# Minibinder replacements against a polymerase nucleotidyl transferase domain

The target is a polymerase nucleotidyl transferase domain-containing protein from Campylobacterota.

Target sequence: MPDKNQILSTLRAYKEEYGNRYGIEEIGIFGSYARGDAKEDSDVDIFLKLRHSNLFLLSRIRIELEELLGIHTDLVQLRERMNQSLKKHIEQEAISA

Starting binder, 63 residues: SVEEALRRVLRFLRDVDPGRYDYEELLRNLEEFARRNPLRSPESRRLFREIRRIVRRRIRAQQ

Computed backbone of the complex, before any changes:
């Protein structure tokens, strides 16, 4: 199980390599790995800000990150128009890579 | 390819927590994709229909 710092390092490298091409403005973690209470079967919760909403890009990023991290990931795009309770929850826990 | 992109989207939808997405926005993404990318094969049309069915179902569940 990779630790928080290994996950953040991987996300940072990913953003450096693909950020301009994919329009990634920000990427990071929230949830149990960000809080430090992850368990053996916890997913890694990843947030990202994209310049444009894109279902096909989200699907690609998720697969690529799962391959790089070796852990099941749950991906959420932060947007201005989204469930505001969820947005605030993510922002309160967020650790940007 | 178009077919690979659709398979990837279908897998994504089946794997994610359905409560974390704006499915009306995702439906717009899906429709725009089809306008820009002809669905030439029967398999691509079948995948597109399945994806659309899932997304529409989730929109109704959130209402």
């Amino acid at each position: 199980m990779p630790d928080k710092n290994q996950i953040l390092s991987t996300l940072r490298a990913y953003k450096e390599e693909y950020g301009n091409r994919y329009g990634i403005e920000e990427i990071g973690i929230f949830g149990s790995y960000a809080r430090g209470d992850a368990k053996e079967d916890s997913d890694v919760d990843i947030f990202l800000k994209l310049r444009h909403s894109n279902l096909f890009l989200l699907s690609r990023i998720r697969i690529e990150l799962e391959e790089l991290l070796g852990i099941h990931t749950d991906l959420v795009q932060l947007r201005e128009r989204m469930n505001q309770s969820l947005k605030k929850h993510i922002e309160q826990e967020a650790i940007s890579a | 390819s178009v077919e690979e992109a659709l398979r990837r989207v279908l897998r994504f939808l089946r794997d994610v927590d359905p409560g974390r997405y704006d499915y009306e926005e995702l439906l717009r993404n899906l429709e725009e994709f089809a306008r820009r990318n002809p669905l030439r094969s029967p398999e691509s049309r079948r995948l597109f229909r399945e994806i659309r069915r899932i997304v529409r179902r989730r929109i109704r569940a959130q209402q």

Every structure and binding outcome here came from a prediction, and none was measured in the laboratory.

## 1. E25→A and N29→Q

We began on the binder's second helix. E25 hydrogen-bonded to target S53 and formed a salt bridge with R79, while N29 touched target N54 and bonded to the backbone of L55.

This mutant was predicted to bind more weakly than the start. Q29 still reached the target backbone, but A25 made no lasting contact. Either the lost charge pair or the longer amide could have been responsible.

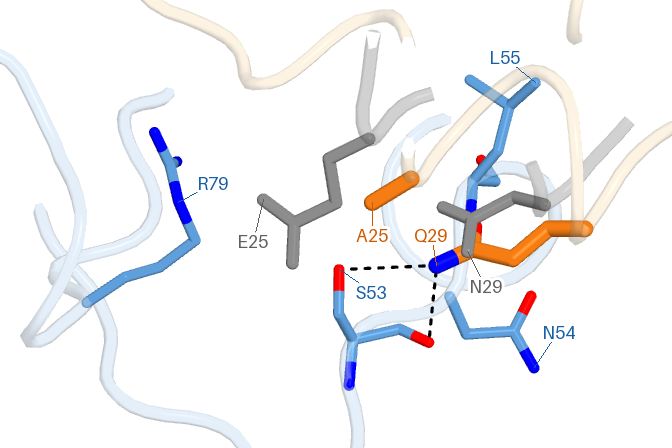
E25→A and N29→Q near target S53, N54, L55 and R79, with old side chains gray, new ones orange and target residues blue. Only one of the repeated predictions is pictured each time, with dashes for its possible hydrogen bonds; the text follows the consensus of the predictions, so the two can differ.

## 2. E25→Q and L30→I

Next, binder E25, the partner of target S53 and R79, lost its charge. Binder L30, which lay against target F56, became isoleucine.

The pair was predicted to be harmful. Q25 only grazed its former partners, and I30 still met F56. Isoleucine branches closer to the backbone and may have suited the ring less well.

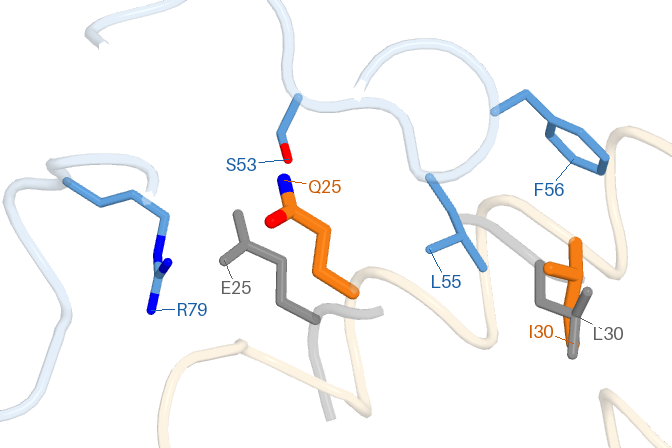
E25→Q and L30→I with target S53, L55, F56 and R79.

## 3. L6→M and E25→Q

The same replacement of binder E25 now came with one at L6, a first-helix neighbor of target F56.

By the model, this was harmless but no gain, so the start remained the best design so far. M6 kept the F56 contact, and Q25 merely brushed target Q77. The salt bridge therefore looked dispensable, casting suspicion on I30 in the previous mutant, unless methionine compensated here.

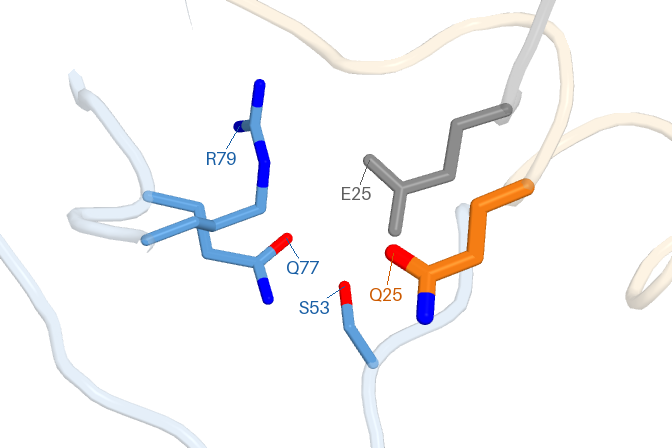
E25→Q with target S53, Q77 and R79.

## 4. R20→L and E25→S

In the binder's loop, R20 lay against target F30, D74, V76 and L86 and formed salt bridges with D45 and D74. It was replaced together with E25, the partner of target S53 and R79.

The model made this mutant less likely to bind. L20 kept V76 and L86 and bonded through its backbone to R79, while S25 hardly reached S53. Leucine offered the aspartates nothing, a plausible cost.

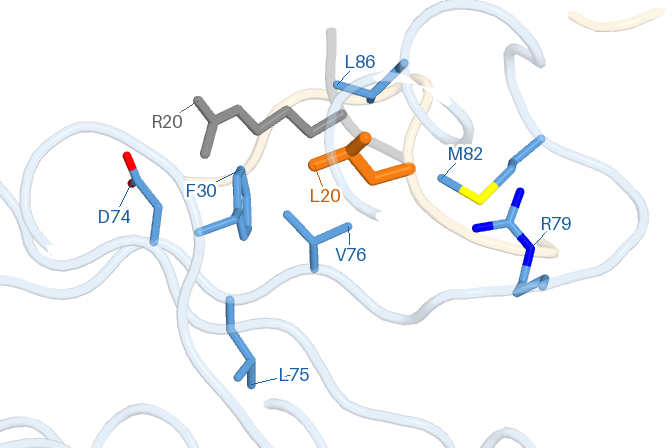
R20→L among target F30, D74, L75, V76, R79, M82 and L86.

## 5. R8→N and R20→M

Binder R8 rested on target S59, R60 and I63, its charge close to the like charge of R60. Binder R20 paired with the two target aspartates.

Weaker binding was predicted. N8 retained only I63, and M20 made the same contacts as leucine had. Any relief from repulsion apparently failed to repay the lost packing and salt bridges.

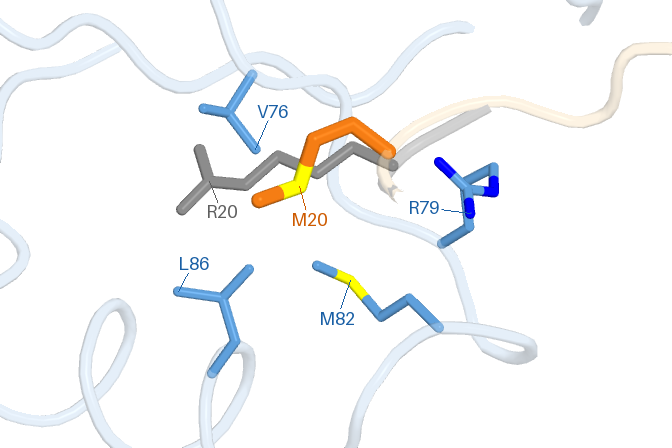
R20→M near target V76, R79, M82 and L86, with the old binder laid onto the new pose.

## 6. A5→L and F33→Y

Binder A5 and F33 both touched target F56, from different helices, and both were enlarged.

The replacements were predicted to be harmful. Both new side chains still met F56, but binder R8 lost target S59 and R60. Extra bulk may have nudged the first helix, though the contacts gave no clear explanation.

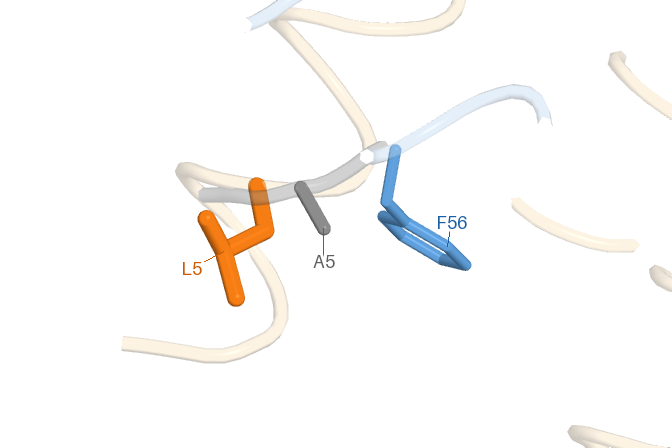
A5→L beside target F56.

## 7. R8→D and V9→W

Here binder R8, beside target S59, R60 and I63, had its charge reversed. Binder V9, nestled against target L55 and F56, became tryptophan.

This mutant was far less likely to bind, by the model, which could not place it reliably. With no contacts to read, we could only infer that tryptophan was too large for the valine's space.

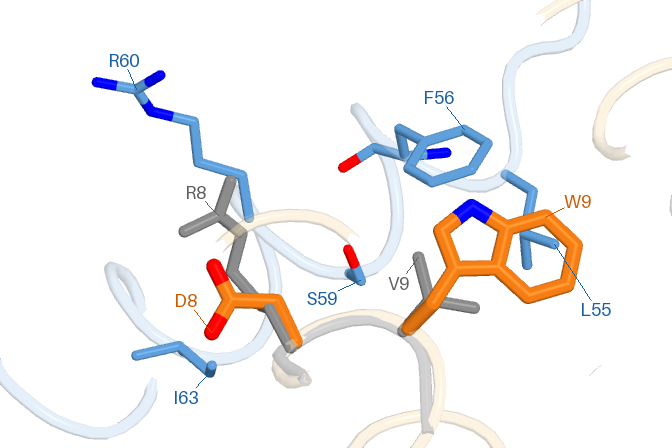
R8→D and V9→W near target L55, F56, S59, R60 and I63, with the mutant laid onto the earlier design's pose.

## 8. F12→W and D22→A

Binder F12 sat among target L55, L58, S59 and R62. Loop residue D22 only skimmed target R79 and R81.

Predicted binding fell sharply, and no trustworthy arrangement emerged. Since D22 touched so little, the likelier cause was a larger ring forced into a site that phenylalanine already filled.

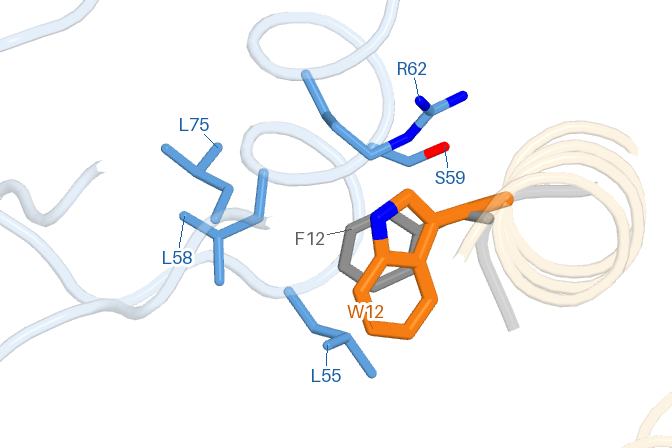
F12→W with target L55, L58, S59, R62 and L75.

## 9. R8→D and Y21→V

We returned to binder R8, next to target R60, along with Y21, which hydrogen-bonded to the backbone of target L75.

The mutant was predicted to bind more weakly. D8 touched only I63, forming no salt bridge with R60, and V21 had no stable partner. Still, the complex held its shape with D8, suggesting that W9 drove the larger loss in mutant 7.

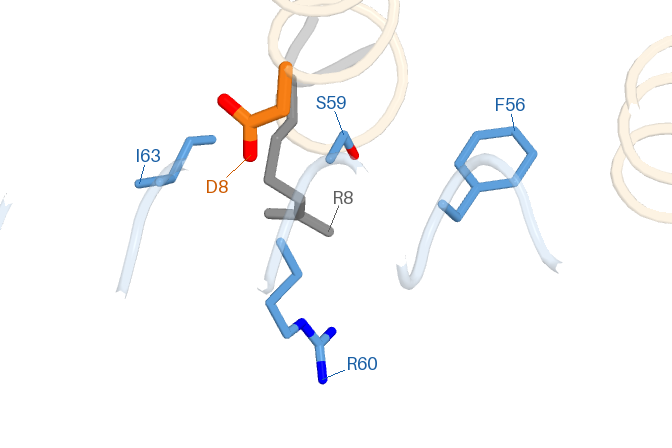
R8→D with target F56, S59, R60 and I63.

## 10. F12→W and L30→M

Binder F12, surrounded by target L55, L58, S59 and R62, again became tryptophan, this time with methionine replacing L30 beside target F56.

The model found this very harmful and settled on no dependable complex. Two such results sharing W12 pointed to crowding there, although it was never tested alone.

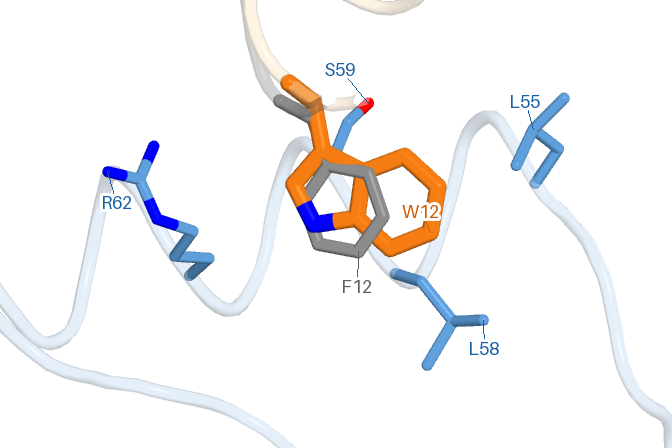
F12→W with target L55, L58, S59 and R62.

## 11. R20→H and P38→A

Binder R20, with its salt bridges to target D45 and D74, became histidine. Binder P38 lay in another loop with no regular target contact.

This mutant was predicted to bind more tightly and became the best design so far, with both replacements carried forward. H20 gave up the salt bridges but touched target V76, hydrogen-bonded to the L75 backbone, and used its own backbone to bond with Q77 and R79. Binder Y21 also gained Q77 and R79. A compact polar ring probably let the loop settle along the target's strand. A38 still touched nothing, though an indirect effect remained possible.

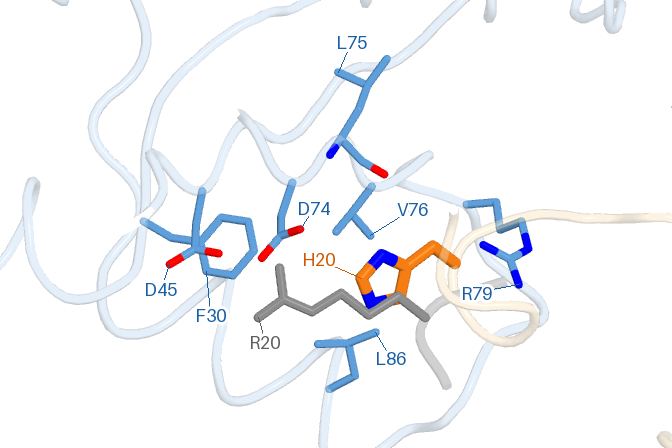
R20→H among target F30, D45, D74, L75, V76, R79 and L86.

## 12. D15→E and G19→E

Binder D15 formed a salt bridge with target R62, and G19 bonded through its backbone to target R79.

The pair was predicted to be helpful, and both glutamates stayed in the best design so far. Both interactions persisted, and binder E25 gained packing against target S53. The contacts did not settle why this helped; longer reach at 15 or a less flexible loop at 19 might have contributed.

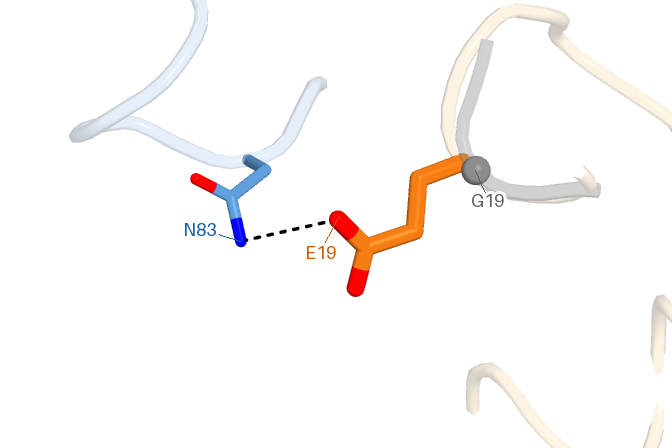
G19→E beside target N83.

## 13. E15→D and H20→L

Binder E15, paired with target R62, went back to aspartate. Binder H20 by now hydrogen-bonded to target D74, Q77 and R79 and touched V76.

Binding became less likely, by the model. D15 kept the salt bridge, but L20 made only nonpolar contacts with V76 and L86, and binder Y21 lost Q77 and R79. The loop's missing hydrogen bonds seemed the likelier cause.

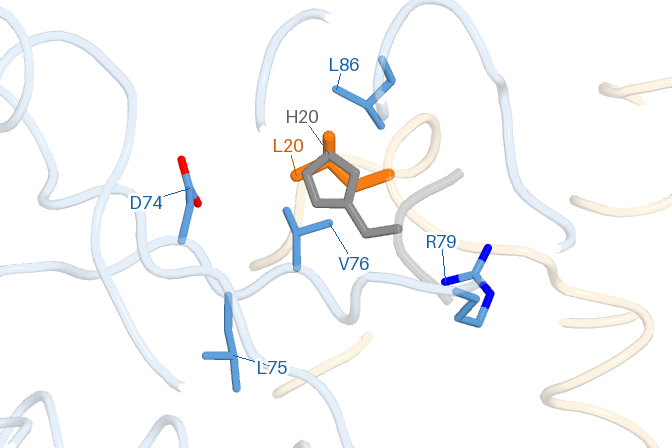
H20→L with target D74, L75, V76, R79 and L86.

## 14. V9→A and H20→R

Binder V9, against target L55 and F56, was shortened. H20, bonded to target D74, Q77 and R79, returned to arginine.

Much weaker binding was predicted. A9 kept both partners and R20 regained the salt bridges with D45 and D74, yet the loop lost its links to Q77 and R79. Those links may have mattered more than the charge pairs.

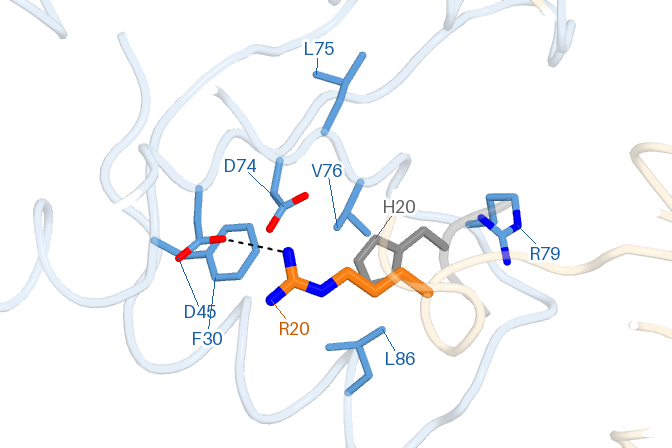
H20→R among target F30, D45, D74, L75, V76, R79 and L86.

## 15. H20→Q and D22→W

Both replacements fell in the binder's loop, where H20 bonded to target D74, Q77 and R79, and the backbone of D22 bonded to Q77.

They were predicted to be very harmful. Q20 touched only target V76 and L86, and W22 leaned on R81. Polarity alone apparently did not substitute for histidine's shape, though the tryptophan may also have displaced the loop.

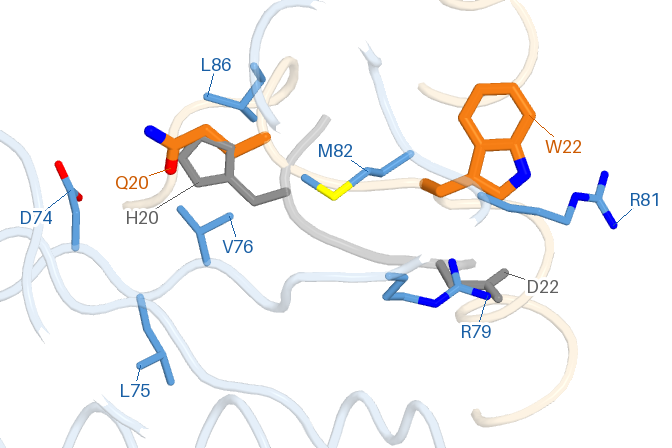
H20→Q and D22→W with target D74, L75, V76, R79, R81, M82 and L86.

## 16. V9→A and L26→A

Two binder side chains were trimmed: V9, against target L55 and F56, and L26, against target S53, N54, L55 and L58.

The model made this mutant more likely to bind, and both alanines entered the best design so far. A9 kept its partners and A26 kept L55. Binder R11 gained a salt bridge with target E66 and V16 reached R62, although A5 and Y21 lost contacts. Smaller side chains may have let the helices seat differently around L55. The result also suggested that R20 was the main problem in mutant 14.

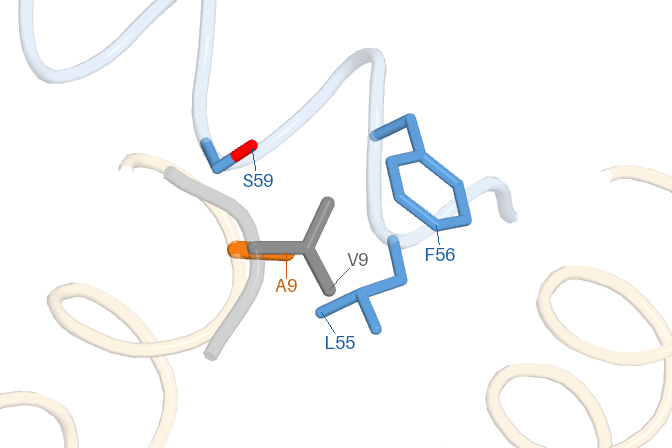
V9→A with target L55, F56 and S59.

## 17. R46→E and I51→A

On the binder's third helix, R46 had no consistent target contact and I51 only grazed target L55.

Predicted binding weakened. Neither new residue engaged the target, yet binder H20 lost its bonds to the L75 and Q77 backbones. Direct contacts did not explain this; the third helix may support the binding face from behind.

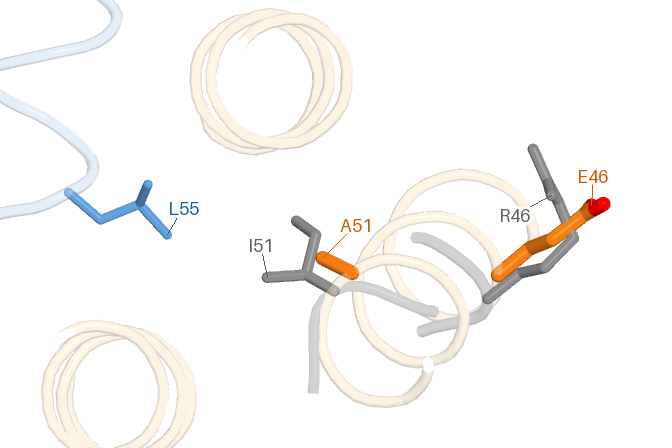
R46→E and I51→A, with target L55.

## 18. A26→I and L30→A

Bulk was moved along the binder's second helix, added at A26 beside target L55 and removed at L30 beside target F56.

This mutant was predicted to bind far more weakly. I26 still met L55, but A30 scarcely reached F56, and the recent contacts of binder R11 and V16 vanished. Uncovering F56 while crowding L55 probably unseated the helices.

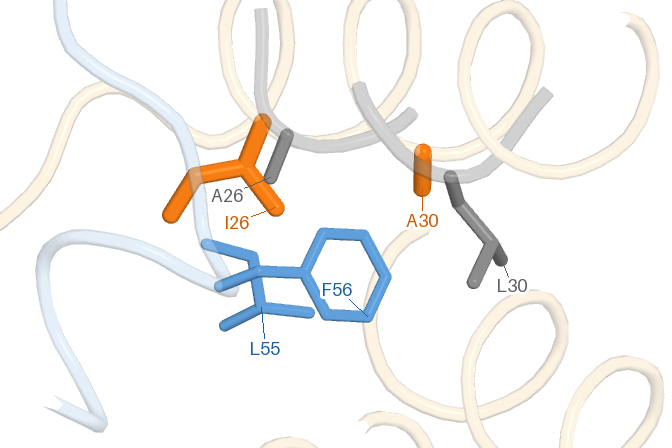
A26→I and L30→A with target L55 and F56.

## 19. E25→Q and N29→Q

Binder E25 rested against target S53. N29 bonded to the backbones of target S53 and L55 and touched N54 and F56.

By the model, binding became much less likely. Q25 bonded to S53, and Q29 kept its backbone bonds but lost F56. Farther away, binder H20 lost its bonds to the L75 and Q77 backbones. Since Q25 had been tolerated in mutant 3, the longer side chain at 29 was the stronger suspect.

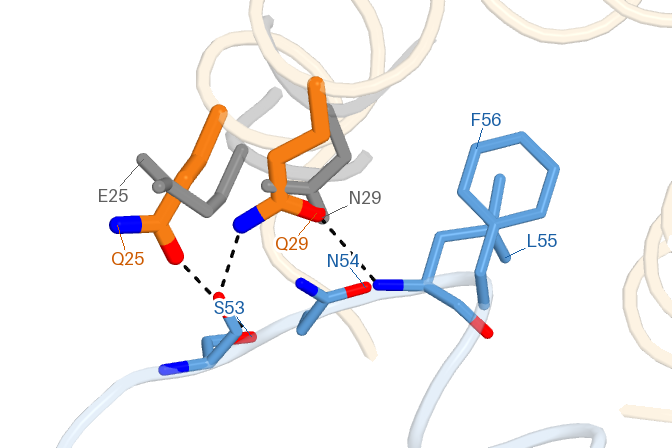
E25→Q and N29→Q with target S53, N54, L55 and F56.

## The resulting design and the target's preferences

The overall best was mutant 16, carrying V9→A, D15→E, G19→E, R20→H, L26→A and P38→A. It was predicted to bind far more tightly than the start, with a confidently modelled interface.

Final binder: SVEEALRRALRFLREVDPEHYDYEEALRNLEEFARRNALRSPESRRLFREIRRIVRRRIRAQQ

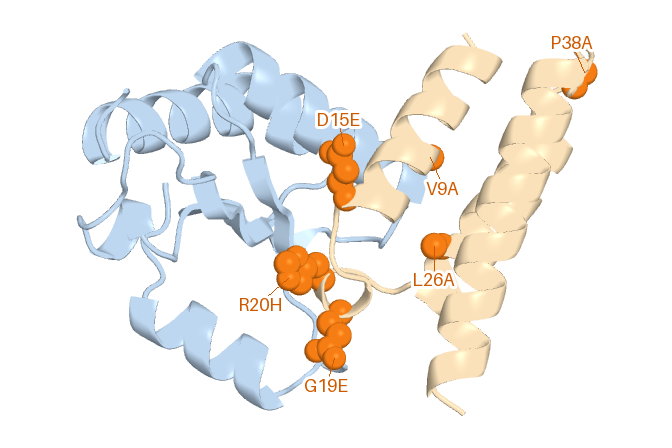
The whole final complex, with the target pale blue, the binder pale orange and the side chains that differ from the start as orange spheres.

Because replacements came in pairs, preferences at single positions remained inferences. The predictions favored a close nonpolar fit around target L55 and F56: alanine at binder positions 9 and 26, phenylalanine at 12 and 33, leucine at 30, and leucine or methionine at 6. At binder position 29 they favored asparagine, a short amide bonding to the target backbone.

In the binder's loop, they favored histidine at 20, hydrogen-bonding along target D74 to R79, and glutamate at 19, which reached target N83 in the final model. Binder E15 and R11 supplied charge partners for target R62 and E66.

The predictions argued against tryptophan at binder positions 9 and 12, glutamine at 29, shrinking or reshaping L30, and exchanging H20 for leucine, glutamine or arginine. Even the third helix, which hardly touched the target, was better left alone.